# Mutating a Minibinder Against Thioredoxin

The target is thioredoxin from Halobacteriales: MTTAEELDRPVPLDSQTELDDFLANHDRVLVEFYTDGCGICQSMEPVLSGVARSADVAVATMNPRDDPPLVEEYDVRSVPKLLYFEDGDLVDTREDGFVPADDLLELIGE

The starting minibinder is: NNQREREEREEIRAVIAILLKHPLEDFDRVLAQGLSRRYLESMYEVSEEMIETATDRERRMLEIYLERIKEKLAAQ

Backbone model:
């Protein structure tokens, strides 16, 4: 399922284990941490969907409430938080609120 | 290219539609991000288009959005 899967929209992940599997199966990964009721996080959905369709990056969303140790592991101080991974390595983060598509593309080197 | 610009405007429309369901504070937080002049101009144009089919409540919010975007553009 690793190479034939269509990734034209963000994939919800619920745990560190699911994230590890996701990172093992994709060379470039963008993860958004969010929480329920976060209006800025909700406003990011169309932007993340657009990036998933248009760029060579697998996009995932995670609510750290589903696996609380994620907060400390990734130093999640506010949401939305964006993490960009290459080959399983964390390369860059953004924790600055709303991020338009062009800025996400710069983050992932496109 | 023109297709990417059309897709960006569709994304902006979806973003504004979501923000209309949330307090004005969230819109102000979006504007507080260092958005480019081109992006702000697109937000203005899309918000203006949305007024034509908006409910009375949405129209009042969109008019505020237009004023806030205009203020942001003037500050650049």
């Amino acid at each position: 399922m690793t190479t034939a899967e269509e990734l034209d929209r963000p994939v919800p992940l619920d745990s560190q284990t699911e994230l590890d599997d996701f990172l093992a199966n994709h060379d470039r990964v963008l993860v958004e941490f969010y929480t329920d009721g976060c209006g800025i996080c909700q406003s990011m959905e169309p932007v993340l969907s657009g990036v998933a369709r248009s760029a060579d990056v697998a996009v995932a969303t995670m609510n750290p409430r589903d696996d609380p140790p994620l907060v400390e592991e990734y130093d999640v101080r506010s949401v939305p938080k964006l993490l960009y991974f290459e080959d399983g390595d964390l390369v860059d983060t953004r924790e600055d609120g709303f991020v338009p598509a062009d800025d996400l593309l710069e983050l992932i080197g496109e | 290219n023109n297709q990417r610009e059309r897709e960006e405007r569709e994304e902006i429309r979806a973003v504004i539609a979501i923000l209309l369901k949330h307090p004005l504070e969230d819109f102000d937080r979006v504007l507080a991000q260092g958005l480019s002049r081109r992006y702000l101009e697109s937000m203005y144009e899309v918000s203006e288009e949305m007024i034509e089919t908006a409910t009375d409540r949405e129209r009042r919010m969109l008019e505020i959005y237009l004023e806030r975007i205009k203020e942001k553009l003037a500050a650049q």

All structures and binding outcomes here are computational predictions, not measurements.

## The first helix and the loops

Is the binder variant I18V/H22Q/A32G a predicted improvement over the starting design?

Prediction: Yes, an improvement. The smaller V18 keeps the contacts of I18 with target Q42, S43 and P46. In the following loop, H22 hydrogen-bonds to target Q42, whereas Q22 bonds to the backbone of target G39. Position 32 makes no steady contact as either residue, and binder E11 gains contact with target A101. No single mutation can be credited, and all three enter the incumbent, the best design so far.

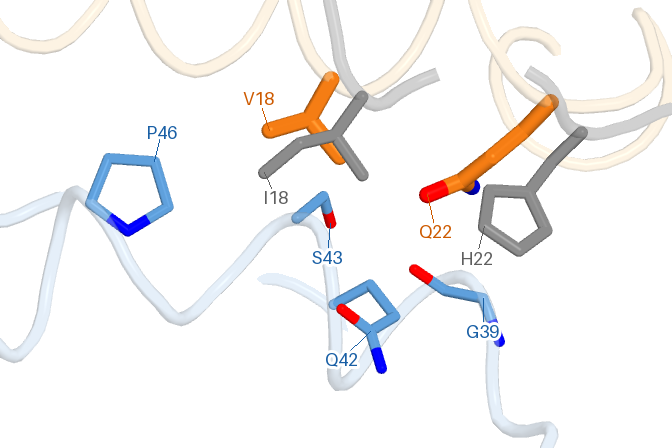
I18V and H22Q near target G39, Q42, S43 and P46, with old side chains gray, new ones orange and target residues blue. Throughout, dashed lines are the polar contacts of just the one model drawn; the text counts only contacts that most of the models share.

What does Q33D/R38K do to the modelled strength of the complex?

Prediction: It weakens it greatly. In the incumbent, loop residue Q33 hydrogen-bonds to the backbone of target D96 and F98, while R38 forms a salt bridge with target D102. The variant has no reliable placement, so repulsion between its D33 and target D96 is only a possible cause.

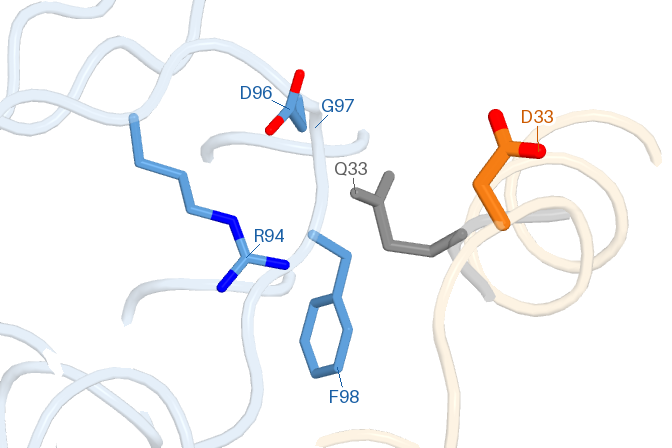
Q33D, overlaid on the earlier pose, with target R94, D96, G97 and F98.

If V15W/R38D were made, would predicted binding suffer?

Prediction: Yes, severely. Binder V15, on the first helix, sits against target P46 and F98, where tryptophan may not fit. Aspartate at 38 replaces a partner of target D102 with a like charge. Either could explain why no dependable complex emerges.

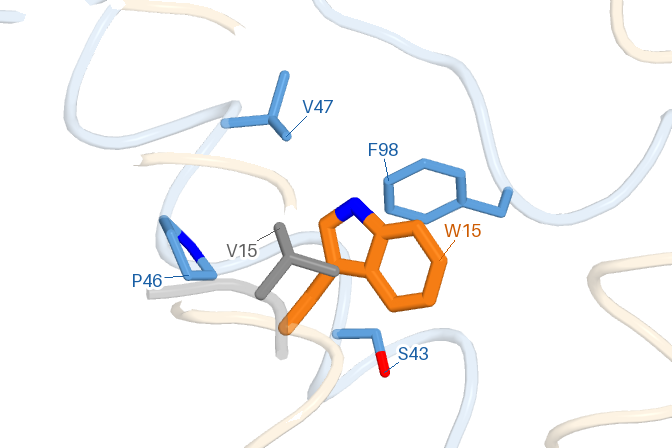
V15W among target S43, P46, V47 and F98.

Would swapping the incumbent for E11F/Q22N/D26Y improve computed binding?

Prediction: No, it is a major setback. Binder E11 touches target V47 and hydrogen-bonds to the backbone of target A101, a bond phenylalanine's side chain cannot make. N22 may be too short to reach target G39, and Y26 adds bulk where D26 only grazes target G39 and I40. The variant's placement is too uncertain to check these ideas.

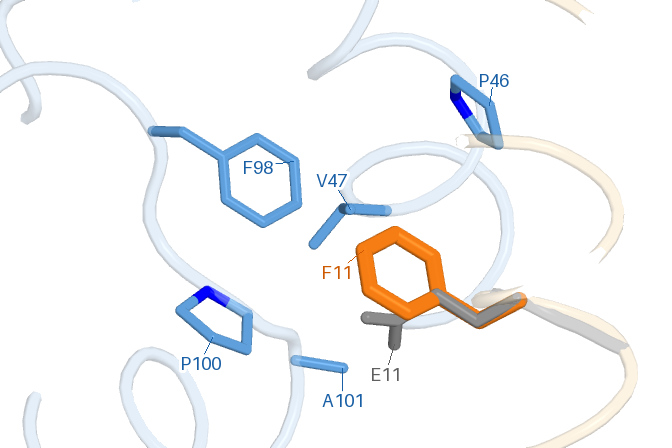
E11F, overlaid on the earlier pose, with target V47, F98, P100 and A101.

Is predicted binding enhanced by V18A/R29V?

Prediction: No, it is sharply diminished. V18 rests on target Q42, S43 and P46, but A18 only brushes the first two. On the second helix, V29 keeps the contact of R29 with target I40, and binder D26 joins it, while Q22 loses its bond to target G39. Alanine plausibly leaves too little side chain against the target helix, though its effect is not isolated.

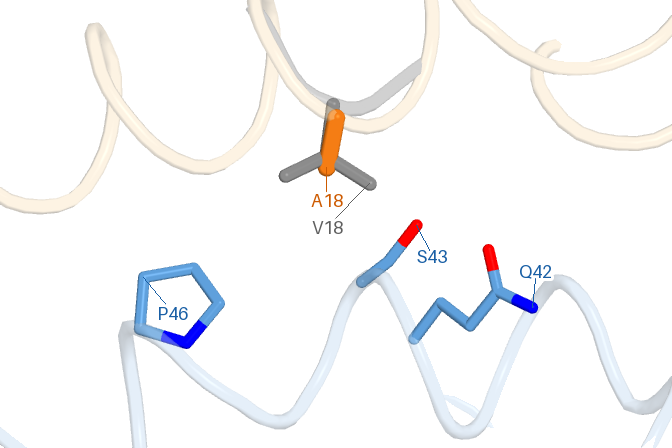
V18A beside target Q42, S43 and P46.

## Around target F98, P100 and A101

Is Q33E/Y39L expected to bind better than the incumbent?

Prediction: No, it is a large step backward. Glutamate keeps the length of Q33 but brings negative charge toward target D96. Leucine removes the third-helix aromatic ring that lies against target F98 and P100. Both are plausible liabilities, but there is no trustworthy pose to inspect.

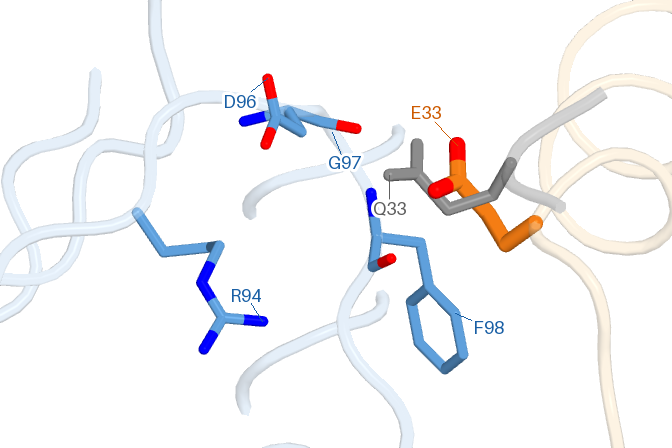
Q33E beside target R94, D96, G97 and F98.

What does E11D/L19V/V30L do to the computed strength of the complex?

Prediction: It weakens it substantially. The shorter D11 loses the backbone bond to target A101, and V19 only skims target S43, where L19 makes full contact. L30 keeps target F98 and, like binder Q33, gains target I40. However, binder Q22, Q33 and L35 lose packing against target G39, G97 and P100, respectively. The losses appear to outweigh the gains.

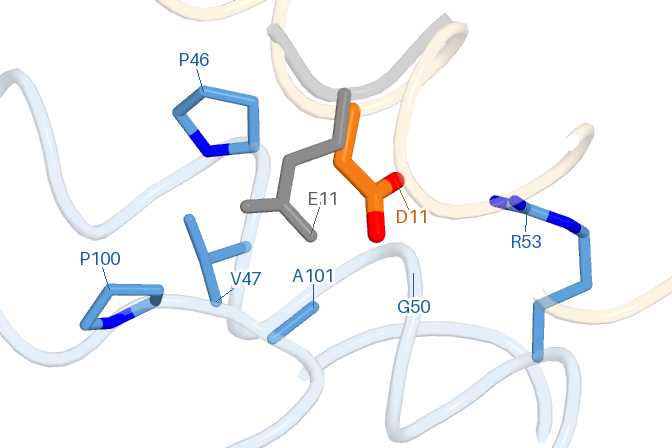
E11D near target P46, V47, G50 and A101.

If E8H/D26W/V30G were made, would modelled binding suffer?

Prediction: Yes, badly. Histidine removes a negative charge near target D102, which looks helpful. But glycine deletes the V30 side chain that meets target F98 and may loosen the second helix, while tryptophan may crowd target G39 and I40. The new contacts cannot be assigned reliably.

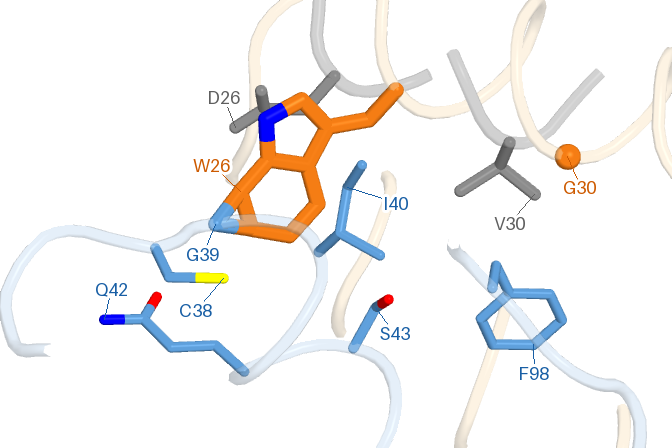
D26W and V30G with target G39, I40, S43 and F98.

Would replacing the incumbent with A14K/R38Y improve predicted binding?

Prediction: No, it is a serious setback. The small A14 lies against target P46, a nonpolar contact that may not suit a long, charged lysine. Tyrosine cannot reproduce the salt bridge from R38 to target D102. The variant finds no convincing placement, leaving the cause open.

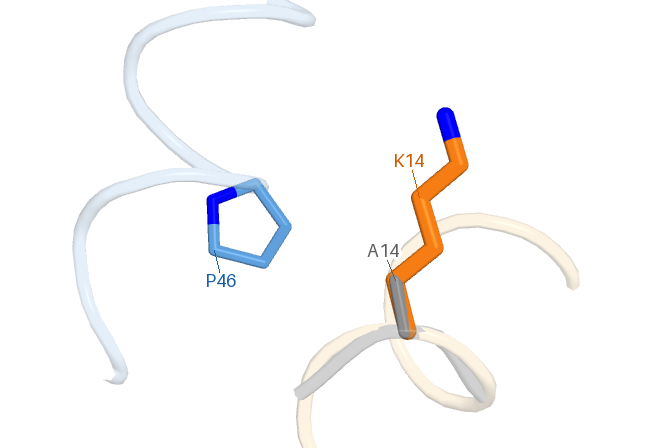
A14K, overlaid on the earlier pose, beside target P46.

Is modelled binding enhanced by E11K/L35I?

Prediction: No, it is greatly diminished. Lysine's side chain cannot accept a hydrogen bond from the backbone of target A101 as glutamate's can. Isoleucine branches nearer the backbone than leucine, which may spoil the fit of loop residue 35 against target F98 and P100. No reliable complex is available to confirm either idea.

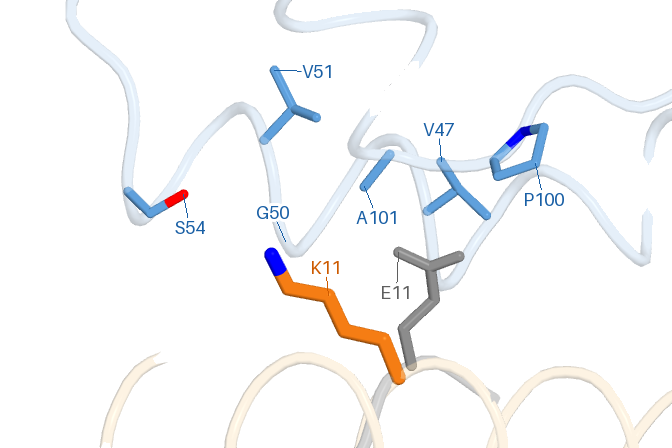
E11K, overlaid on the earlier pose, near target V47, G50, S54 and A101.

Is Q33S/D56G a predicted improvement over the incumbent?

Prediction: Yes, an improvement. S33 gives up the contacts of Q33 with target D96 and G97 but still touches target F98 and bonds to its backbone. Binder D26 also settles against target G39. Loop position 56 has no steady target contact before or after. A compact, neutral hydrogen-bonding residue seems sufficient at 33, although G56 may contribute indirectly. Both mutations join the incumbent.

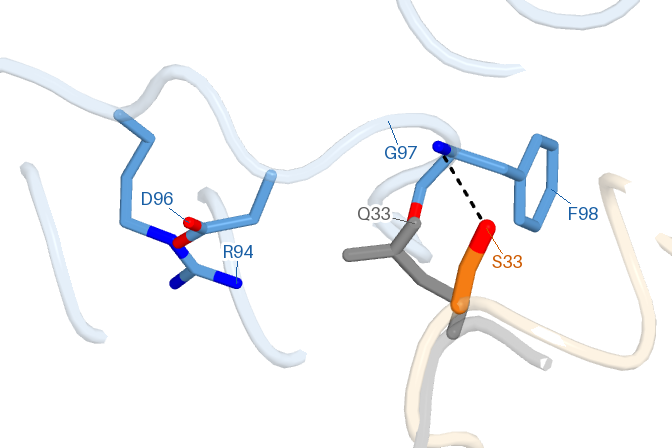
Q33S beside target R94, D96, G97 and F98.

What does E11T/V30L/S33G do to the predicted strength of the complex?

Prediction: Nothing notable. The binder does, however, adopt a different pose. Position 11 moves from target V47 and A101 to F98, and position 30 from target F98 to Q42 and P46. G33 bonds through its backbone to target Q42, replacing the bond from S33 to target F98. The new contacts may compensate for the old, but they say little about tolerance in the original pose. The incumbent stays.

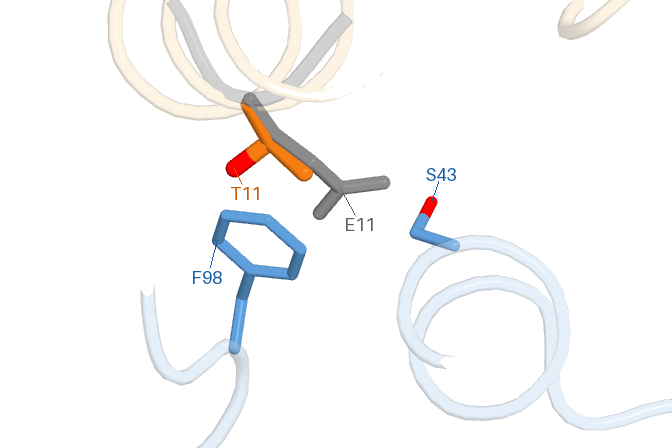
E11T with target S43 and F98, the old binder overlaid on the new pose.

## The second and third helices

If R29K/I51L were made, would computed binding suffer?

Prediction: No, it holds steady. Lysine, like arginine, offers a long aliphatic stem and keeps the contact with target I40. Position 51, on the third helix, has no steady contact either way. These conservative mutations are not carried forward.

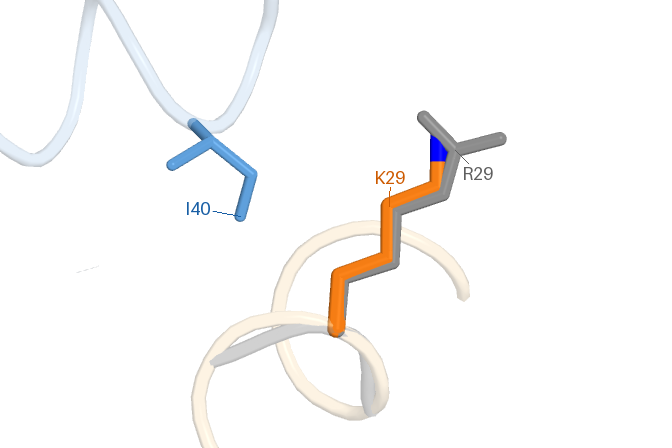
R29K beside target I40.

Would swapping the incumbent for E11V/Y39R improve modelled binding?

Prediction: No, it is a large setback. Valine could in principle touch target V47, but its side chain cannot bond to the backbone of target A101. Arginine puts a flexible, charged group where Y39 covers target F98 and P100. Either may explain the lack of a credible pose.

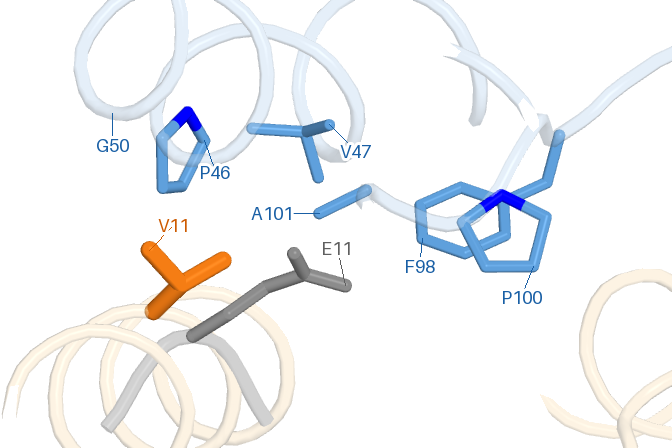
E11V near target V47, F98, P100 and A101.

Is computed binding enhanced by D26L/S33W?

Prediction: No, it is much diminished. Leucine replaces an aspartate touching target G39, and tryptophan replaces the small serine bonded to the backbone of target F98. Crowding at that loop is a reasonable guess, but the variant cannot be positioned with confidence.

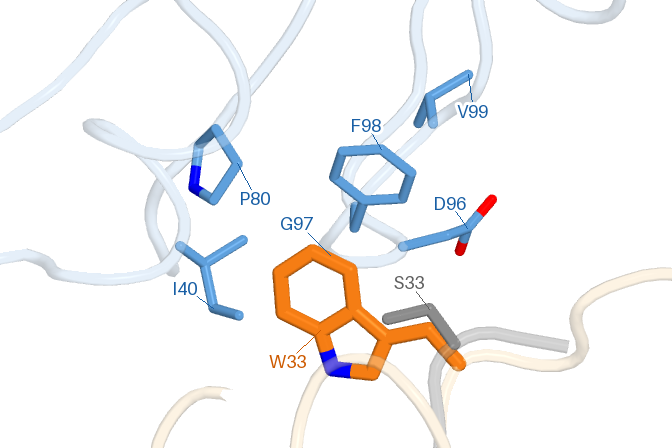
S33W, overlaid on the earlier pose, among target I40, P80, D96, G97 and F98.

## The start of the first helix and target D102

Is E8M/E45K expected to improve on the incumbent?

Prediction: Yes, it is an improvement. E8 holds a negative charge close to target D102, whereas neutral M8 only brushes it. Position 45 makes no steady contact as either residue. Relief of repulsion is a plausible reason, since both mutations make the binder less negative toward an acidic target. The salt bridge from binder R38 to target D102 disappears, so it seems dispensable here. Both mutations join the incumbent.

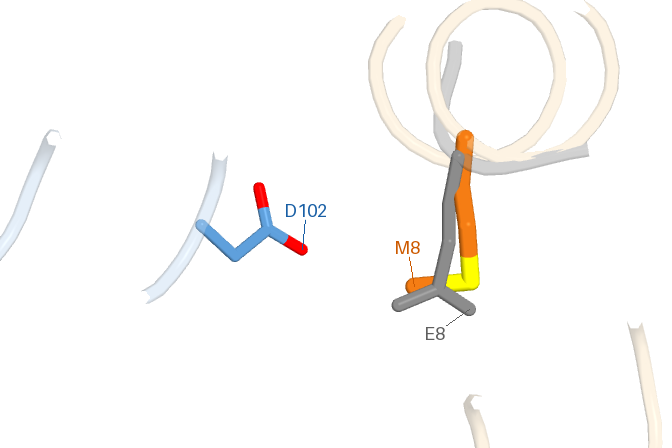
E8M beside target D102.

What does E11Y/Q22M do to the modelled strength of the complex?

Prediction: It weakens it greatly. Y11 bonds to the backbone of target G50 instead of A101. M22 touches target G39 and Q42 but lacks the backbone bond made by Q22. Binder M8 gains contact with target A101 and D102, while Y39 loses target F98. The new contacts apparently cannot replace the original bonds and aromatic packing.

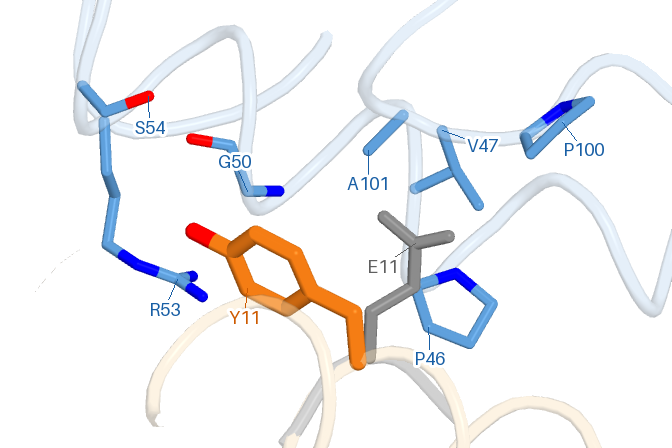
E11Y near target V47, G50, R53 and A101.

If R4E/E7Q/D26S were made, would predicted binding suffer?

Prediction: Yes, it suffers. E4 loses the salt bridge that R4 makes with target D102, Q7 loses a faint contact with target S54, and S26 only grazes target G39. Binder Q22 gains a hydrogen bond to target Q42, seemingly too little to compensate. The charge reversal is a likely contributor, though it is not tested alone. The incumbent stays.

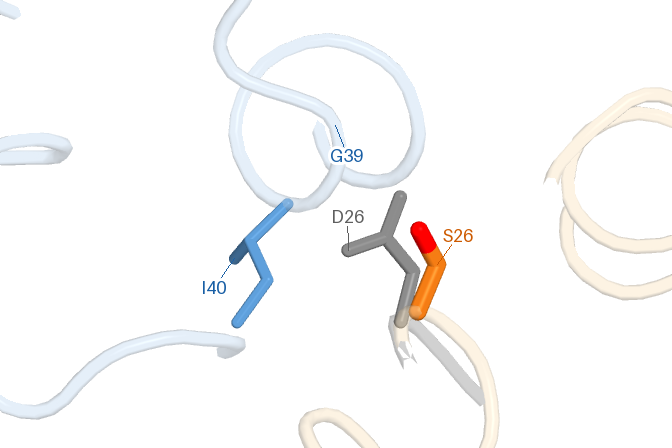
D26S beside target G39 and I40.

## The whole interface

The best design carries E8M/I18V/H22Q/A32G/Q33S/E45K/D56G. It is predicted to bind far better than the starting design, with a confidently modelled interface.

Its sequence is: NNQREREMREEIRAVIAVLLKQPLEDFDRVLGSGLSRRYLESMYKVSEEMIETATGRERRMLEIYLERIKEKLAAQ

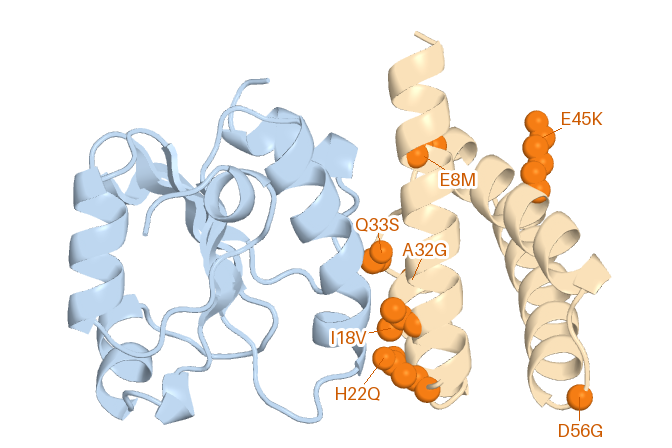
The final complex, with the target pale blue, the binder pale orange and side chains that differ from the start as orange spheres.

The predictions favor a nonpolar center. Binder A14, V15, V18 and L19 lie along the target helix bearing Q42, S43 and P46. Binder V15, V30, L35 and aromatic Y39 gather around target F98, with L35 and Y39 also covering target P100.

Around this center, they favor side chains that hydrogen-bond to the target backbone: glutamate at binder position 11 for A101, glutamine at 22 for G39, and a small, neutral serine at 33 for F98. Near target D102, they favor a positive residue at binder position 4 and a neutral one at 8.

Because every variant combines mutations, these preferences are inferences. With that caution, the predictions argue against bulky residues at binder positions 14, 15 and 33, acids at 4 and 33, and losing the ring at 39. They also disfavor trimming the nonpolar contacts at 18, 19 and 30 any further, or replacing E11, which leaves without a predicted loss only in a variant that adopts a different pose.